The target is a bacterial plasmid stabilisation system protein: MYQIRILDEATNELSRLDKTVAKQIAKRITWLAENFDNIRPEPLSANLAGFYKLRVGDYRVVYEVFDTERCLIIHKIGHRREVYR

The starting antibody Fv, numbered sequentially along its heavy (H:) and light (L:) chains: VH: QVQLVQSGAEVKKPGSSVKVSCKASGYTFHSYELSWVRQAPGQGLEWMGRILPFIGVANYAQKFQGRVTITADKSTSTAYMELSSLRSEDTAVYYCARVLGARESRFALGYWGQGTTVTVSS VL: QSVLTQPPSASGTPGQRVTISCSGSSSNSVIFPLNWYQQLPGTAPKLLIYDYSNRPRGVPDRFSGSKSGTSASLAISGLQSEDEADYYCAASDFSLLSLVFGGGIKLTVL

Co-folded model of the target and the binder:
Amino acid sequence: MYQIRILDEATNELSRLDKTVAKQIAKRITWLAENFDNIRPEPLSANLAGFYKLRVGDYRVVYEVFDTERCLIIHKIGHRREVYR
Amino acid sequence: QVQLVQSGAEVKKPGSSVKVSCKASGYTFHSYELSWVRQAPGQGLEWMGRILPFIGVANYAQKFQGRVTITADKSTSTAYMELSSLRSEDTAVYYCARVLGARESRFALGYWGQGTTVTVSS
Amino acid sequence: QSVLTQPPSASGTPGQRVTISCSGSSSNSVIFPLNWYQQLPGTAPKLLIYDYSNRPRGVPDRFSGSKSGTSASLAISGLQSEDEADYYCAASDFSLLSLVFGGGIKLTVL
């Protein structure tokens, strides 16, 4: 099981979302950590090692993976049209 | 082929700010982390911070937290480092550097700019 | 906090093999794979070795790296006068999401 570390920017982004959406995203982040050994994560970009995206409806969670430390670092959370700006 | 070309030398007074640019070419700018490293005269290398231009996320060394801002402009393939509240001990050569990029080398700084000399004199 | 310690200087004669060391202290942090940089006088640093022992393209095979516990070594065989430079080890500090450089070692070719 991986551990989660949510950075300040992502925490702020999550707090600004509608409560139902924020709950859904938090639940998916928890699921990601519990199941990370058994999934094939989607890279943020083809050439960018260590950064991945998690899709939650129209929202994206951008995270960094540290396999040795077994930790997922949550960098950004936002709508798919805005999160890469 | 990968090139990082930095802005020219600067002379600054204490208490002012400096903003150094790093123009990248020869690769997909937004897909690689870029770091800033400085070196005071006769001293060692000192990491200042990094940015991932794809999403604009930056991390800073504790020593510089609150004084440094690292940004990136994807449209011009240019990264910036701004250091505020300058002191004489900030006199140094400032480098931008890009990670090599492969998994085993994701934190290895494989490509370096030519350096920008910043002199802070009272 | 992670600290990388290097001796301040080393020397050798042309044609010899020299070994340069880097020692990590463990603390609350995990140190990622260690890298080596060469800095010739008046120039930007150049990556020599990544992940303890891998050479990027263009680095001669007379440069080699190794690991032993929390220590790393850079070996230079067939020492040449152009190898006179400063050498830095570097690693990541996961808890701080930062890079850490050693203090550097000045190599003199006699």
């Amino acid at each position: 099981m991986y551990q989660i570390r949510i950075l300040d920017e992502a925490t702020n982004e999550l707090s600004r979302l509608d409560k139902t959406v924020a709950k859904q995203i938090a639940k998916r982040i928890t699921w990601l950590a519990e199941n990370f050994d058994n999934i094939r994560p989607e890279p943020l970009s083809a050439n960018l090692a260590g950064f991945y995206k998690l899709r939650v409806g129209d929202y994206r969670v951008v995270y960094e993976v540290f396999d040795t430390e077994r930790c997922l670092i949550i960098h950004k959370i936002g709508h798919r049209r805005e999160v890469y700006r | 082929q990968v090139q990082l070309v930095q802005s020219g030398a600067e002379v600054k007074k204490p208490g002012s700010s400096v903003k150094v640019s790093c123009k990248a070419s020869g690769y997909t700018f937004h897909s690689y982390e870029l770091s800033w490293v400085r070196q005071a005269p006769g001293q060692g290398l000192e990491w200042m911070g990094r940015i991932l231009p794809f999403i604009g996320v930056a991390n800073y060394a504790q020593k510089f937290q609150g004084r440094v801002t690292i940004t990136a402009d994807k449209s011009t393939s240019t990264a910036y480092m701004e250091l505020s509240s300058l002191r004489s001990e900030d006199t140094a050569v400032y480098y931008c550097a890009r990670v090599l990029g492969a998994r085993e080398s994701r934190f290895a700084l494989g490509y370096w700019g030519q350096g920008t000399t910043v002199t802070v004199s009272s | 906090q992670s600290v990388l310690t290097q001796p301040p200087s080393a020397s050798g004669t042309p044609g010899q093999r020299v070994t340069i060391s880097c020692s990590g202290s463990s603390s609350n942090s995990v140190i990622f794979p260690l890298n080596w940089y060469q800095q010739l006088p008046g120039t930007a640093p150049k990556l020599l070795i990544y992940d303890y022992s891998n050479r990027p393209r263009g680095v001669p095979d007379r440069f080699s790296g190794s690991k032993s516990g929390t220590s790393a070594s850079l070996a230079i065989s067939g020492l040449q006068s152009e190898d006179e430079a400063d050498y830095y080890c570097a690693a990541s500090d996961f808890s701080l999401l930062s890079l850490v450089f050693g203090g550097g070692i000045k190599l003199t070719v006699l």

Every structure and outcome here is a computed prediction, plausible but untested by experiment.

Q: Does the H:L52D, H:V57M mutant gain or lose affinity compared with the starting design?

A: It loses a great deal of predicted affinity. In CDR-H2, H:L52 rests against the target's L48 and F51, and H:V57 against its H75 and K76. The mutant has no reliable bound structure. Burying aspartate among greasy side chains is a likely cost, though the methionine may contribute. The starting design remains the incumbent.

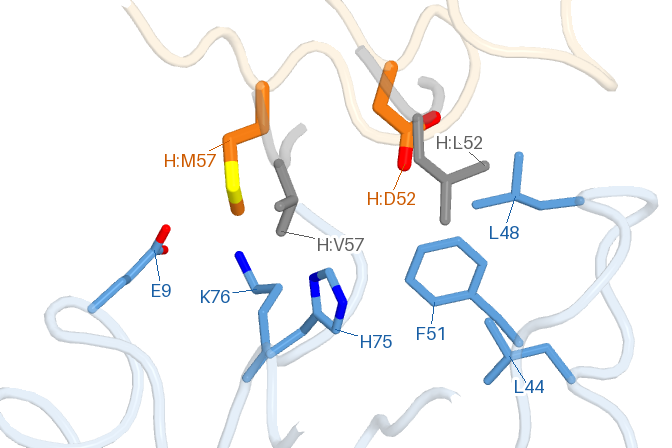
H:L52D and H:V57M near target L48, F51, H75 and K76, with old side chains gray, new ones orange and target residues blue. Dashes in these pictures mark polar contacts in a single prediction; the text counts only contacts that most of the models share.

Q: Are H:Y32N and H:R106L tolerated without loss of affinity?

A: No, predicted affinity falls sharply. H:Y32 in CDR-H1 only grazes target N47 and L48, whereas H:R106 in CDR-H3 lies against target G50 and forms a salt bridge with E64. Leucine cannot make that bridge, but the mutant's placement is too uncertain to show what happens instead.

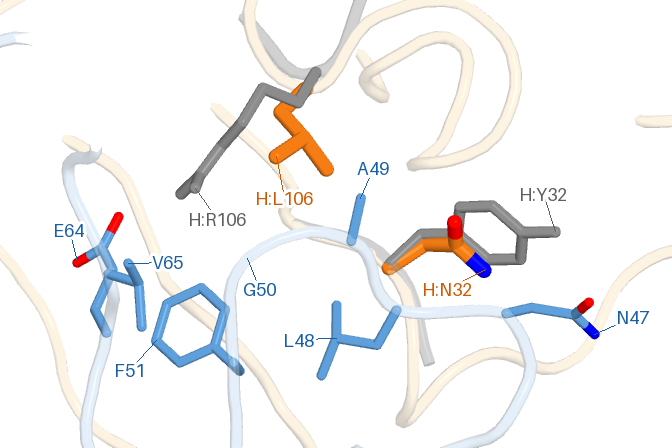
H:R106L and H:Y32N laid onto the incumbent's pose, near target N47, L48, G50 and E64.

Q: What's the binding outcome of H:R106L alone?

A: A predicted reduction, again without a dependable pose. This isolates the arginine and suggests that its pairing with target E64 matters. The drop is smaller than in the double mutant, so H:Y32N probably does harm of its own there.

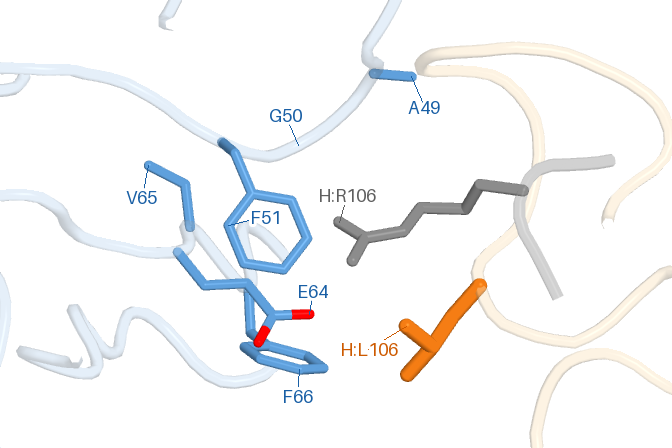
H:R106L laid onto the incumbent's pose, beside target G50, E64 and V65.

Q: Would the H:Y32V, H:R50Q mutant bind more weakly than the incumbent, or more strongly?

A: Much more weakly, the prediction says. H:R50 in CDR-H2 also forms a salt bridge with target E64, and neutral glutamine cannot supply its charge. That may explain the loss, but no clear binding mode emerges, and the valine's share is unknown.

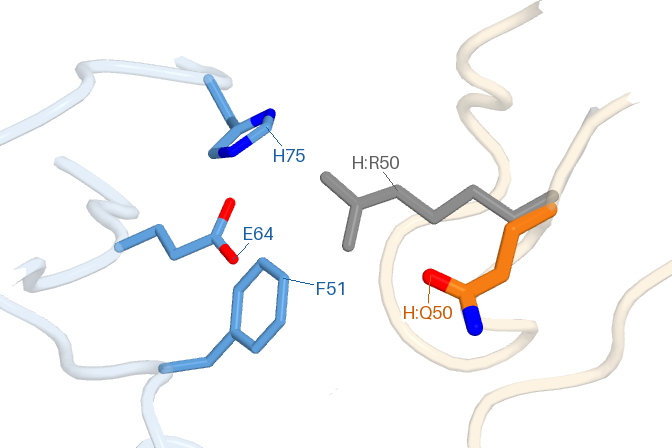
H:R50Q laid onto the incumbent's pose, with target F51, E64 and H75.

Q: Do H:A102D and L:L97K make this antibody a weaker binder?

A: Yes, far weaker in the model. H:A102 in CDR-H3 only brushes target A49, while L:L97 in CDR-L3 sits on target L7 and F66. The mutant cannot be placed with any certainty. Both changes add charge, and lysine looks especially ill suited to that hydrophobic patch.

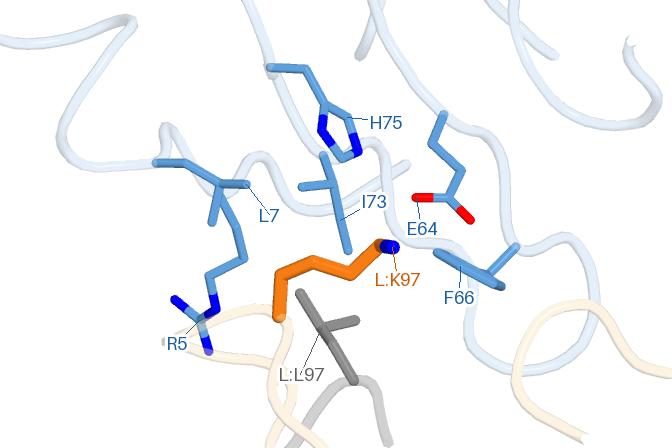
L:L97K among target R5, L7, F66 and I73.

Q: How does H:F107L alter the interaction with the target?

A: The predicted interaction is greatly diminished. H:F107 in CDR-H3 presses against target F66, and with leucine there the complex has no trustworthy geometry. Since leucine is hydrophobic too, the ring's size or flat shape probably matters.

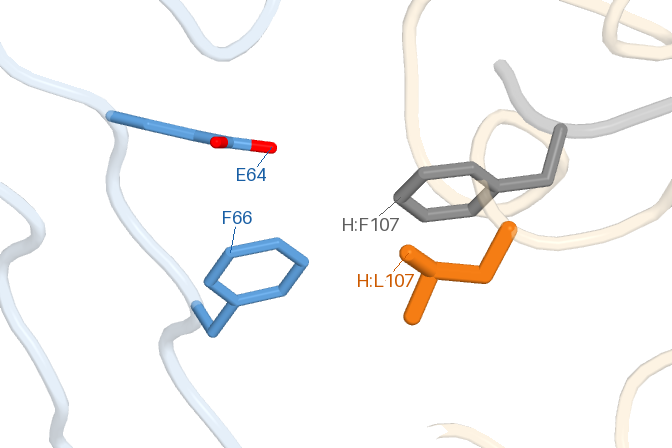
H:F107L beside target E64 and F66.

Q: Does the H:L52Y, L:F94L mutant gain or lose affinity against the incumbent?

A: It is predicted to lose heavily. Tyrosine may crowd the spot where H:L52 meets target L48 and F51. In CDR-L3, leucine offers less surface than L:F94, which spans target F66, E69, C71 and I73. Either change could be responsible, and there is no convincing pose to inspect.

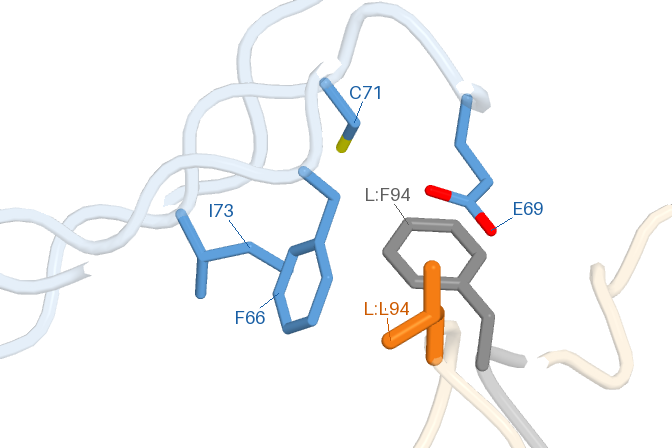
L:F94L with target F66, E69, C71 and I73.

Q: Are H:S31D and H:Y32L tolerated without loss of affinity?

A: Yes, and predicted affinity even improves greatly. In CDR-H1, H:S31 hydrogen bonds to target S45, while the aspartate leans on target L48 instead. H:L32 makes no lasting contact where the tyrosine skimmed target N47 and L48.

Nearby, H:F54 gains target L48 and F51, and H:L52 reaches target H75. H:E33 leaves target F51 and the like-charged E64, although the H:R50 salt bridge goes too. Better packing and less repulsion may outweigh that loss. Both changes enter the incumbent and share the credit.

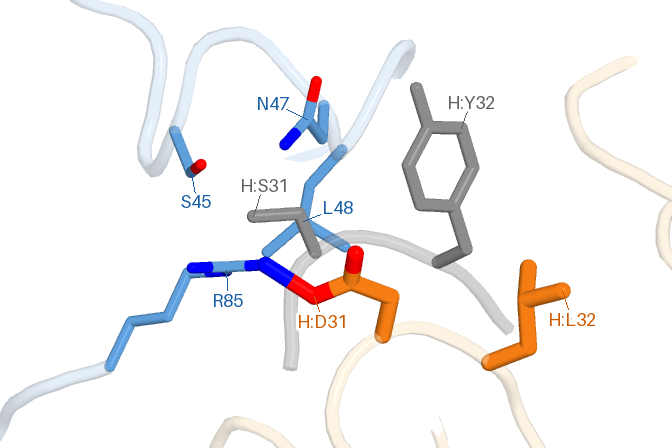
H:S31D and H:Y32L near target S45, N47 and L48.

Q: What's the binding outcome of H:F107I with L:S95N?

A: A reduction in predicted binding. Isoleucine still touches target F66, and L:N95 in CDR-L3 hydrogen bonds to target R5, as the serine's backbone did. With both partners retained, the contacts offer little explanation, though a preference for a ring at H:107 would fit both this mutant and H:F107L.

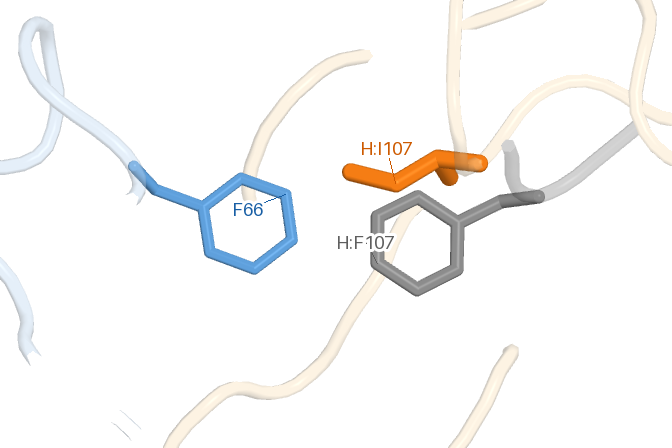
H:F107I beside target F66.

Q: Would H:I55D with H:V57W bind more weakly than the incumbent, or more strongly?

A: Far more weakly, by the model's account. In CDR-H2, H:I55 nestles against target V62 and K76, with a backbone hydrogen bond to the latter, while H:V57 meets target E9 and K76. The mutant finds no well-defined position. Aspartate gives up a nonpolar surface and tryptophan adds considerable bulk, so either could spoil the fit.

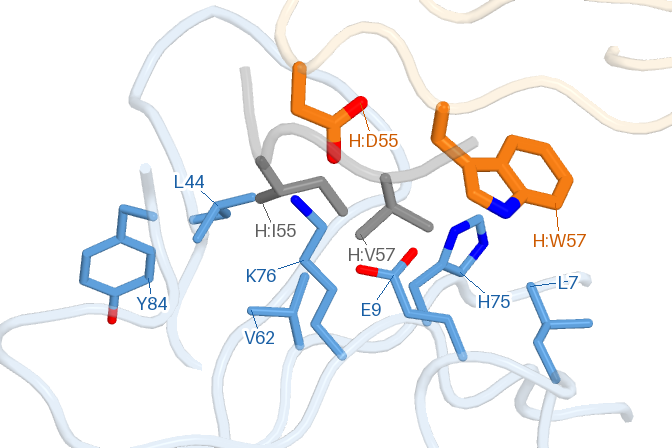
H:I55D and H:V57W near target E9, V62, K76 and Y84.

Q: Does H:L52I make this antibody a weaker binder?

A: Yes, it is modelled as weaker. The leucine contacts target H75, whereas isoleucine, which branches closer to the backbone, settles on target L48 and F51. H:F54 loses those same residues, and H:V57 loses target E9. The H:R50 salt bridge returns and H:D31 gains a hydrogen bond to target S45, but these apparently fail to offset the displaced packing in this background.

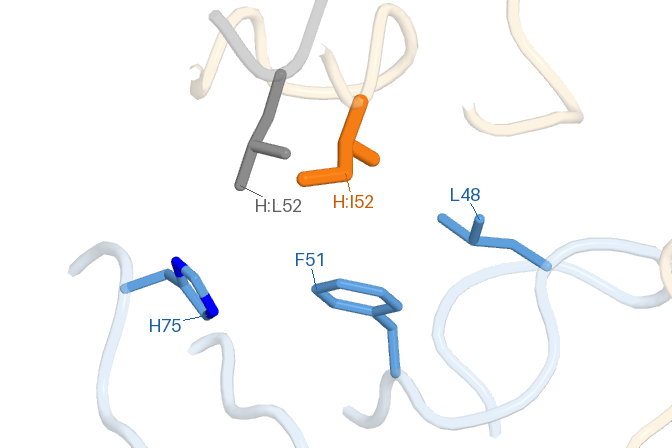
H:L52I with target L48, F51 and H75.

Q: How do H:E33V and L:S92L alter the interaction with the target?

A: The predicted interaction is enhanced. Neither old side chain holds a steady contact in the incumbent. Now H:V33 in CDR-H1 reaches target F51, and L:L92 in CDR-L3 reaches target F66, giving each ring a nonpolar partner. H:R50 also regains its salt bridge with target E64, perhaps helped by the removal of a nearby negative charge. The pair is carried forward, with the individual contributions unresolved.

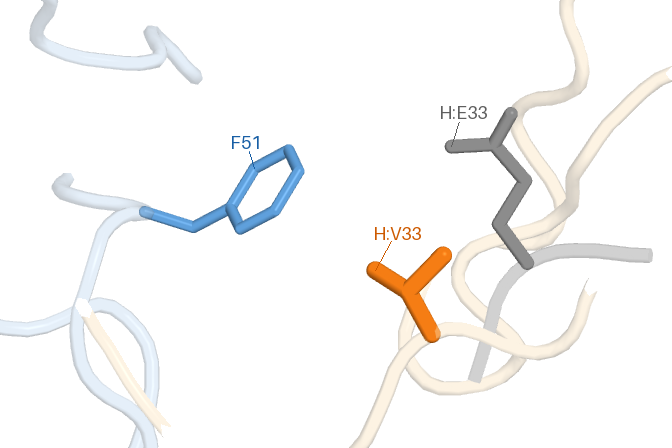
H:E33V beside target F51.

Q: Does the L:F32L, L:L97K mutant gain or lose affinity against the incumbent?

A: It loses predicted affinity by a wide margin. In CDR-L1, leucine keeps the phenylalanine's contact with target T68 and adds E69. L:K97 keeps target L7 but gives up F66, which H:R106 also loses, and framework H:K74 drops its hydrogen bond to the backbone of target Y84. Poorer coverage of F66 is a plausible cause, though L:L97K is not tested alone.

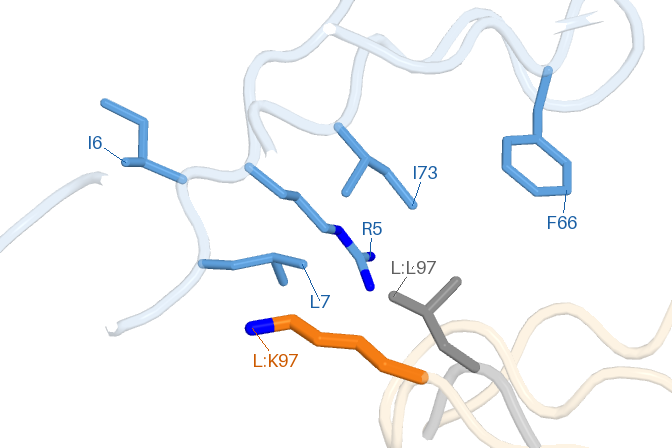
L:L97K near target R5, L7, F66 and I73.

Q: Is H:L32Y tolerated without loss of affinity?

A: Yes, and computed affinity even rises, so the starting tyrosine returns to the incumbent. The leucine only skims target L48, the tyrosine has no stable partner, and some contacts elsewhere disappear, including a salt bridge from H:R103 to target D67. The contacts do not explain this gain.

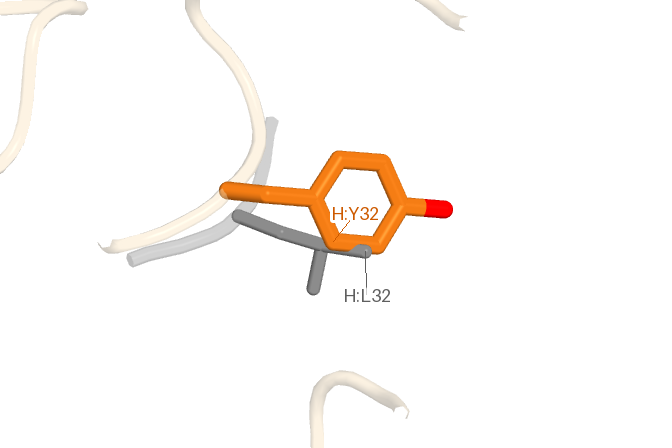
H:L32Y, with no target residue close enough to draw.

Q: What's the binding outcome of H:R106L with L:F94V?

A: A computed reduction. H:L106 lies against target G50 and F51, but lacks the arginine's salt bridge to E64 and hydrogen bond to the V65 backbone. L:V94 retains target F66, E69 and C71, while losing I73 and a backbone hydrogen bond to R5. Both replacements are shorter, and the remaining packing seems unable to make up for the missing reach and polar bonds.

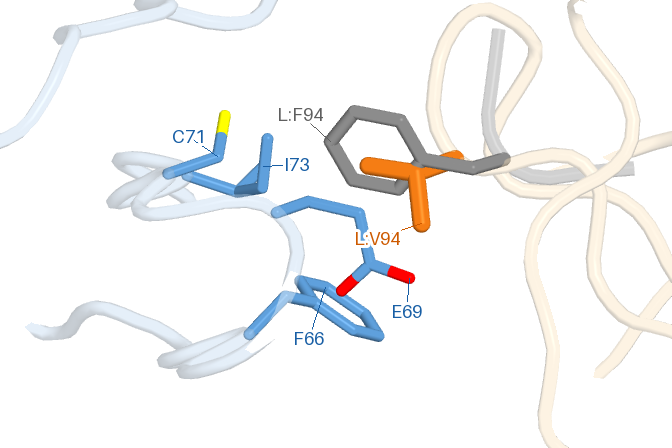
L:F94V among target F66, E69, C71 and I73.

Q: Would H:L52I with H:R103E bind more weakly than the incumbent, or more strongly?

A: More strongly, according to the prediction, and both changes are kept. H:I52 contacts target F51 and H75, where leucine contacted L48 and F51. In CDR-H3, H:R103 rested on target A49, while glutamate only brushes A49 and G50. L:L97 also picks up target I73.

H:L52I alone lowered predicted binding earlier, so either its effect depends on the since-altered surroundings, such as H:V33, or H:R103E supplies the gain.

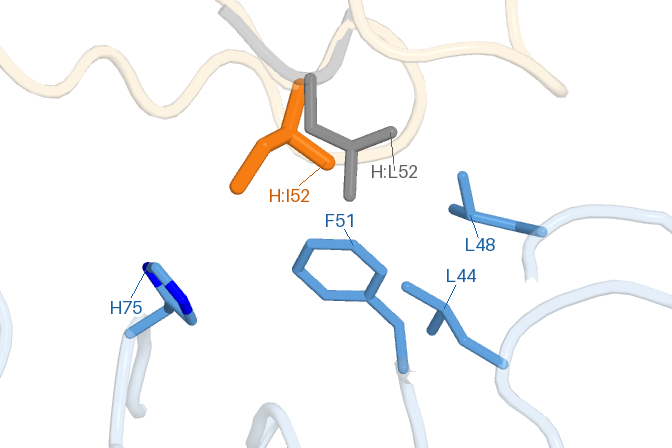
H:L52I near target L44, L48, F51 and H75.

Q: Do H:I55Y and H:A102K make this antibody a weaker binder?

A: Yes, it is expected to be much weaker. Tyrosine keeps target V62 and Y84 and adds L44 and V83, but forfeits the isoleucine's packing and backbone hydrogen bond with K76. H:K102, like the alanine, hardly reaches target A49. Elsewhere, H:I52 loses target H75 and L:F32 loses target F66 and E69. The larger ring may shift the whole antibody, although the lysine could also be at fault.

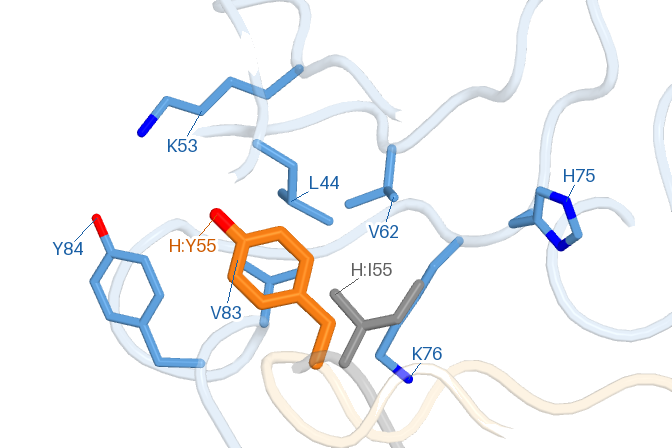
H:I55Y among target L44, V62, K76, V83 and Y84.

The best design carries H:S31D, H:E33V, H:L52I, H:R103E and L:S92L, and is predicted to bind far better than the start: VH: QVQLVQSGAEVKKPGSSVKVSCKASGYTFHDYVLSWVRQAPGQGLEWMGRIIPFIGVANYAQKFQGRVTITADKSTSTAYMELSSLRSEDTAVYYCARVLGAEESRFALGYWGQGTTVTVSS VL: QSVLTQPPSASGTPGQRVTISCSGSSSNSVIFPLNWYQQLPGTAPKLLIYDYSNRPRGVPDRFSGSKSGTSASLAISGLQSEDEADYYCAALDFSLLSLVFGGGIKLTVL

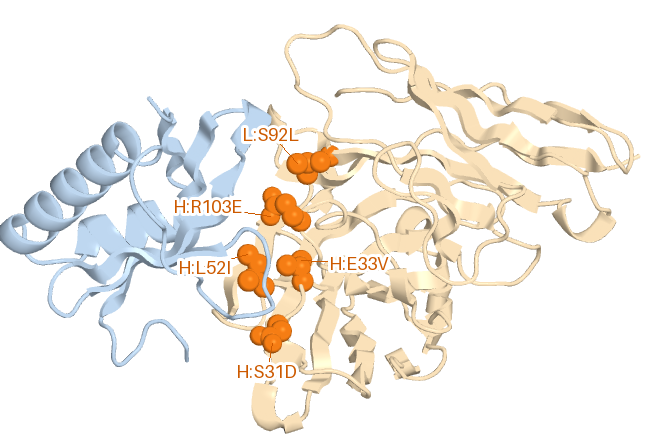
The final complex, with the target pale blue, the binder pale orange and the side chains that differ from the start as orange spheres.

The predictions favor a binder that covers the target's exposed rings with nonpolar side chains. Target F66 is surrounded by H:F107, L:F32, L:L92, L:F94 and L:L97, with the clearest case for an aromatic at H:107. Target F51 takes the compact H:V33 and H:I52, though the choice between leucine and isoleucine at H:52 is unsettled. Alongside them, H:F54 covers target L44, L48 and Y84, and H:I55 fits against target V62, K76 and Y84.

They also favor arginines at H:50 and H:106 to pair with target E64, and a small polar side chain such as H:D31 to hydrogen bond with target S45 and N47. Tyrosine is preferred at H:32 despite making little contact. The changes to avoid are replacing the H:F107 ring with an aliphatic group or H:R106 with leucine and, on the evidence of paired changes only, shrinking L:F94, putting lysine at L:97, or placing aspartate or a bulky tyrosine at H:52 or H:55.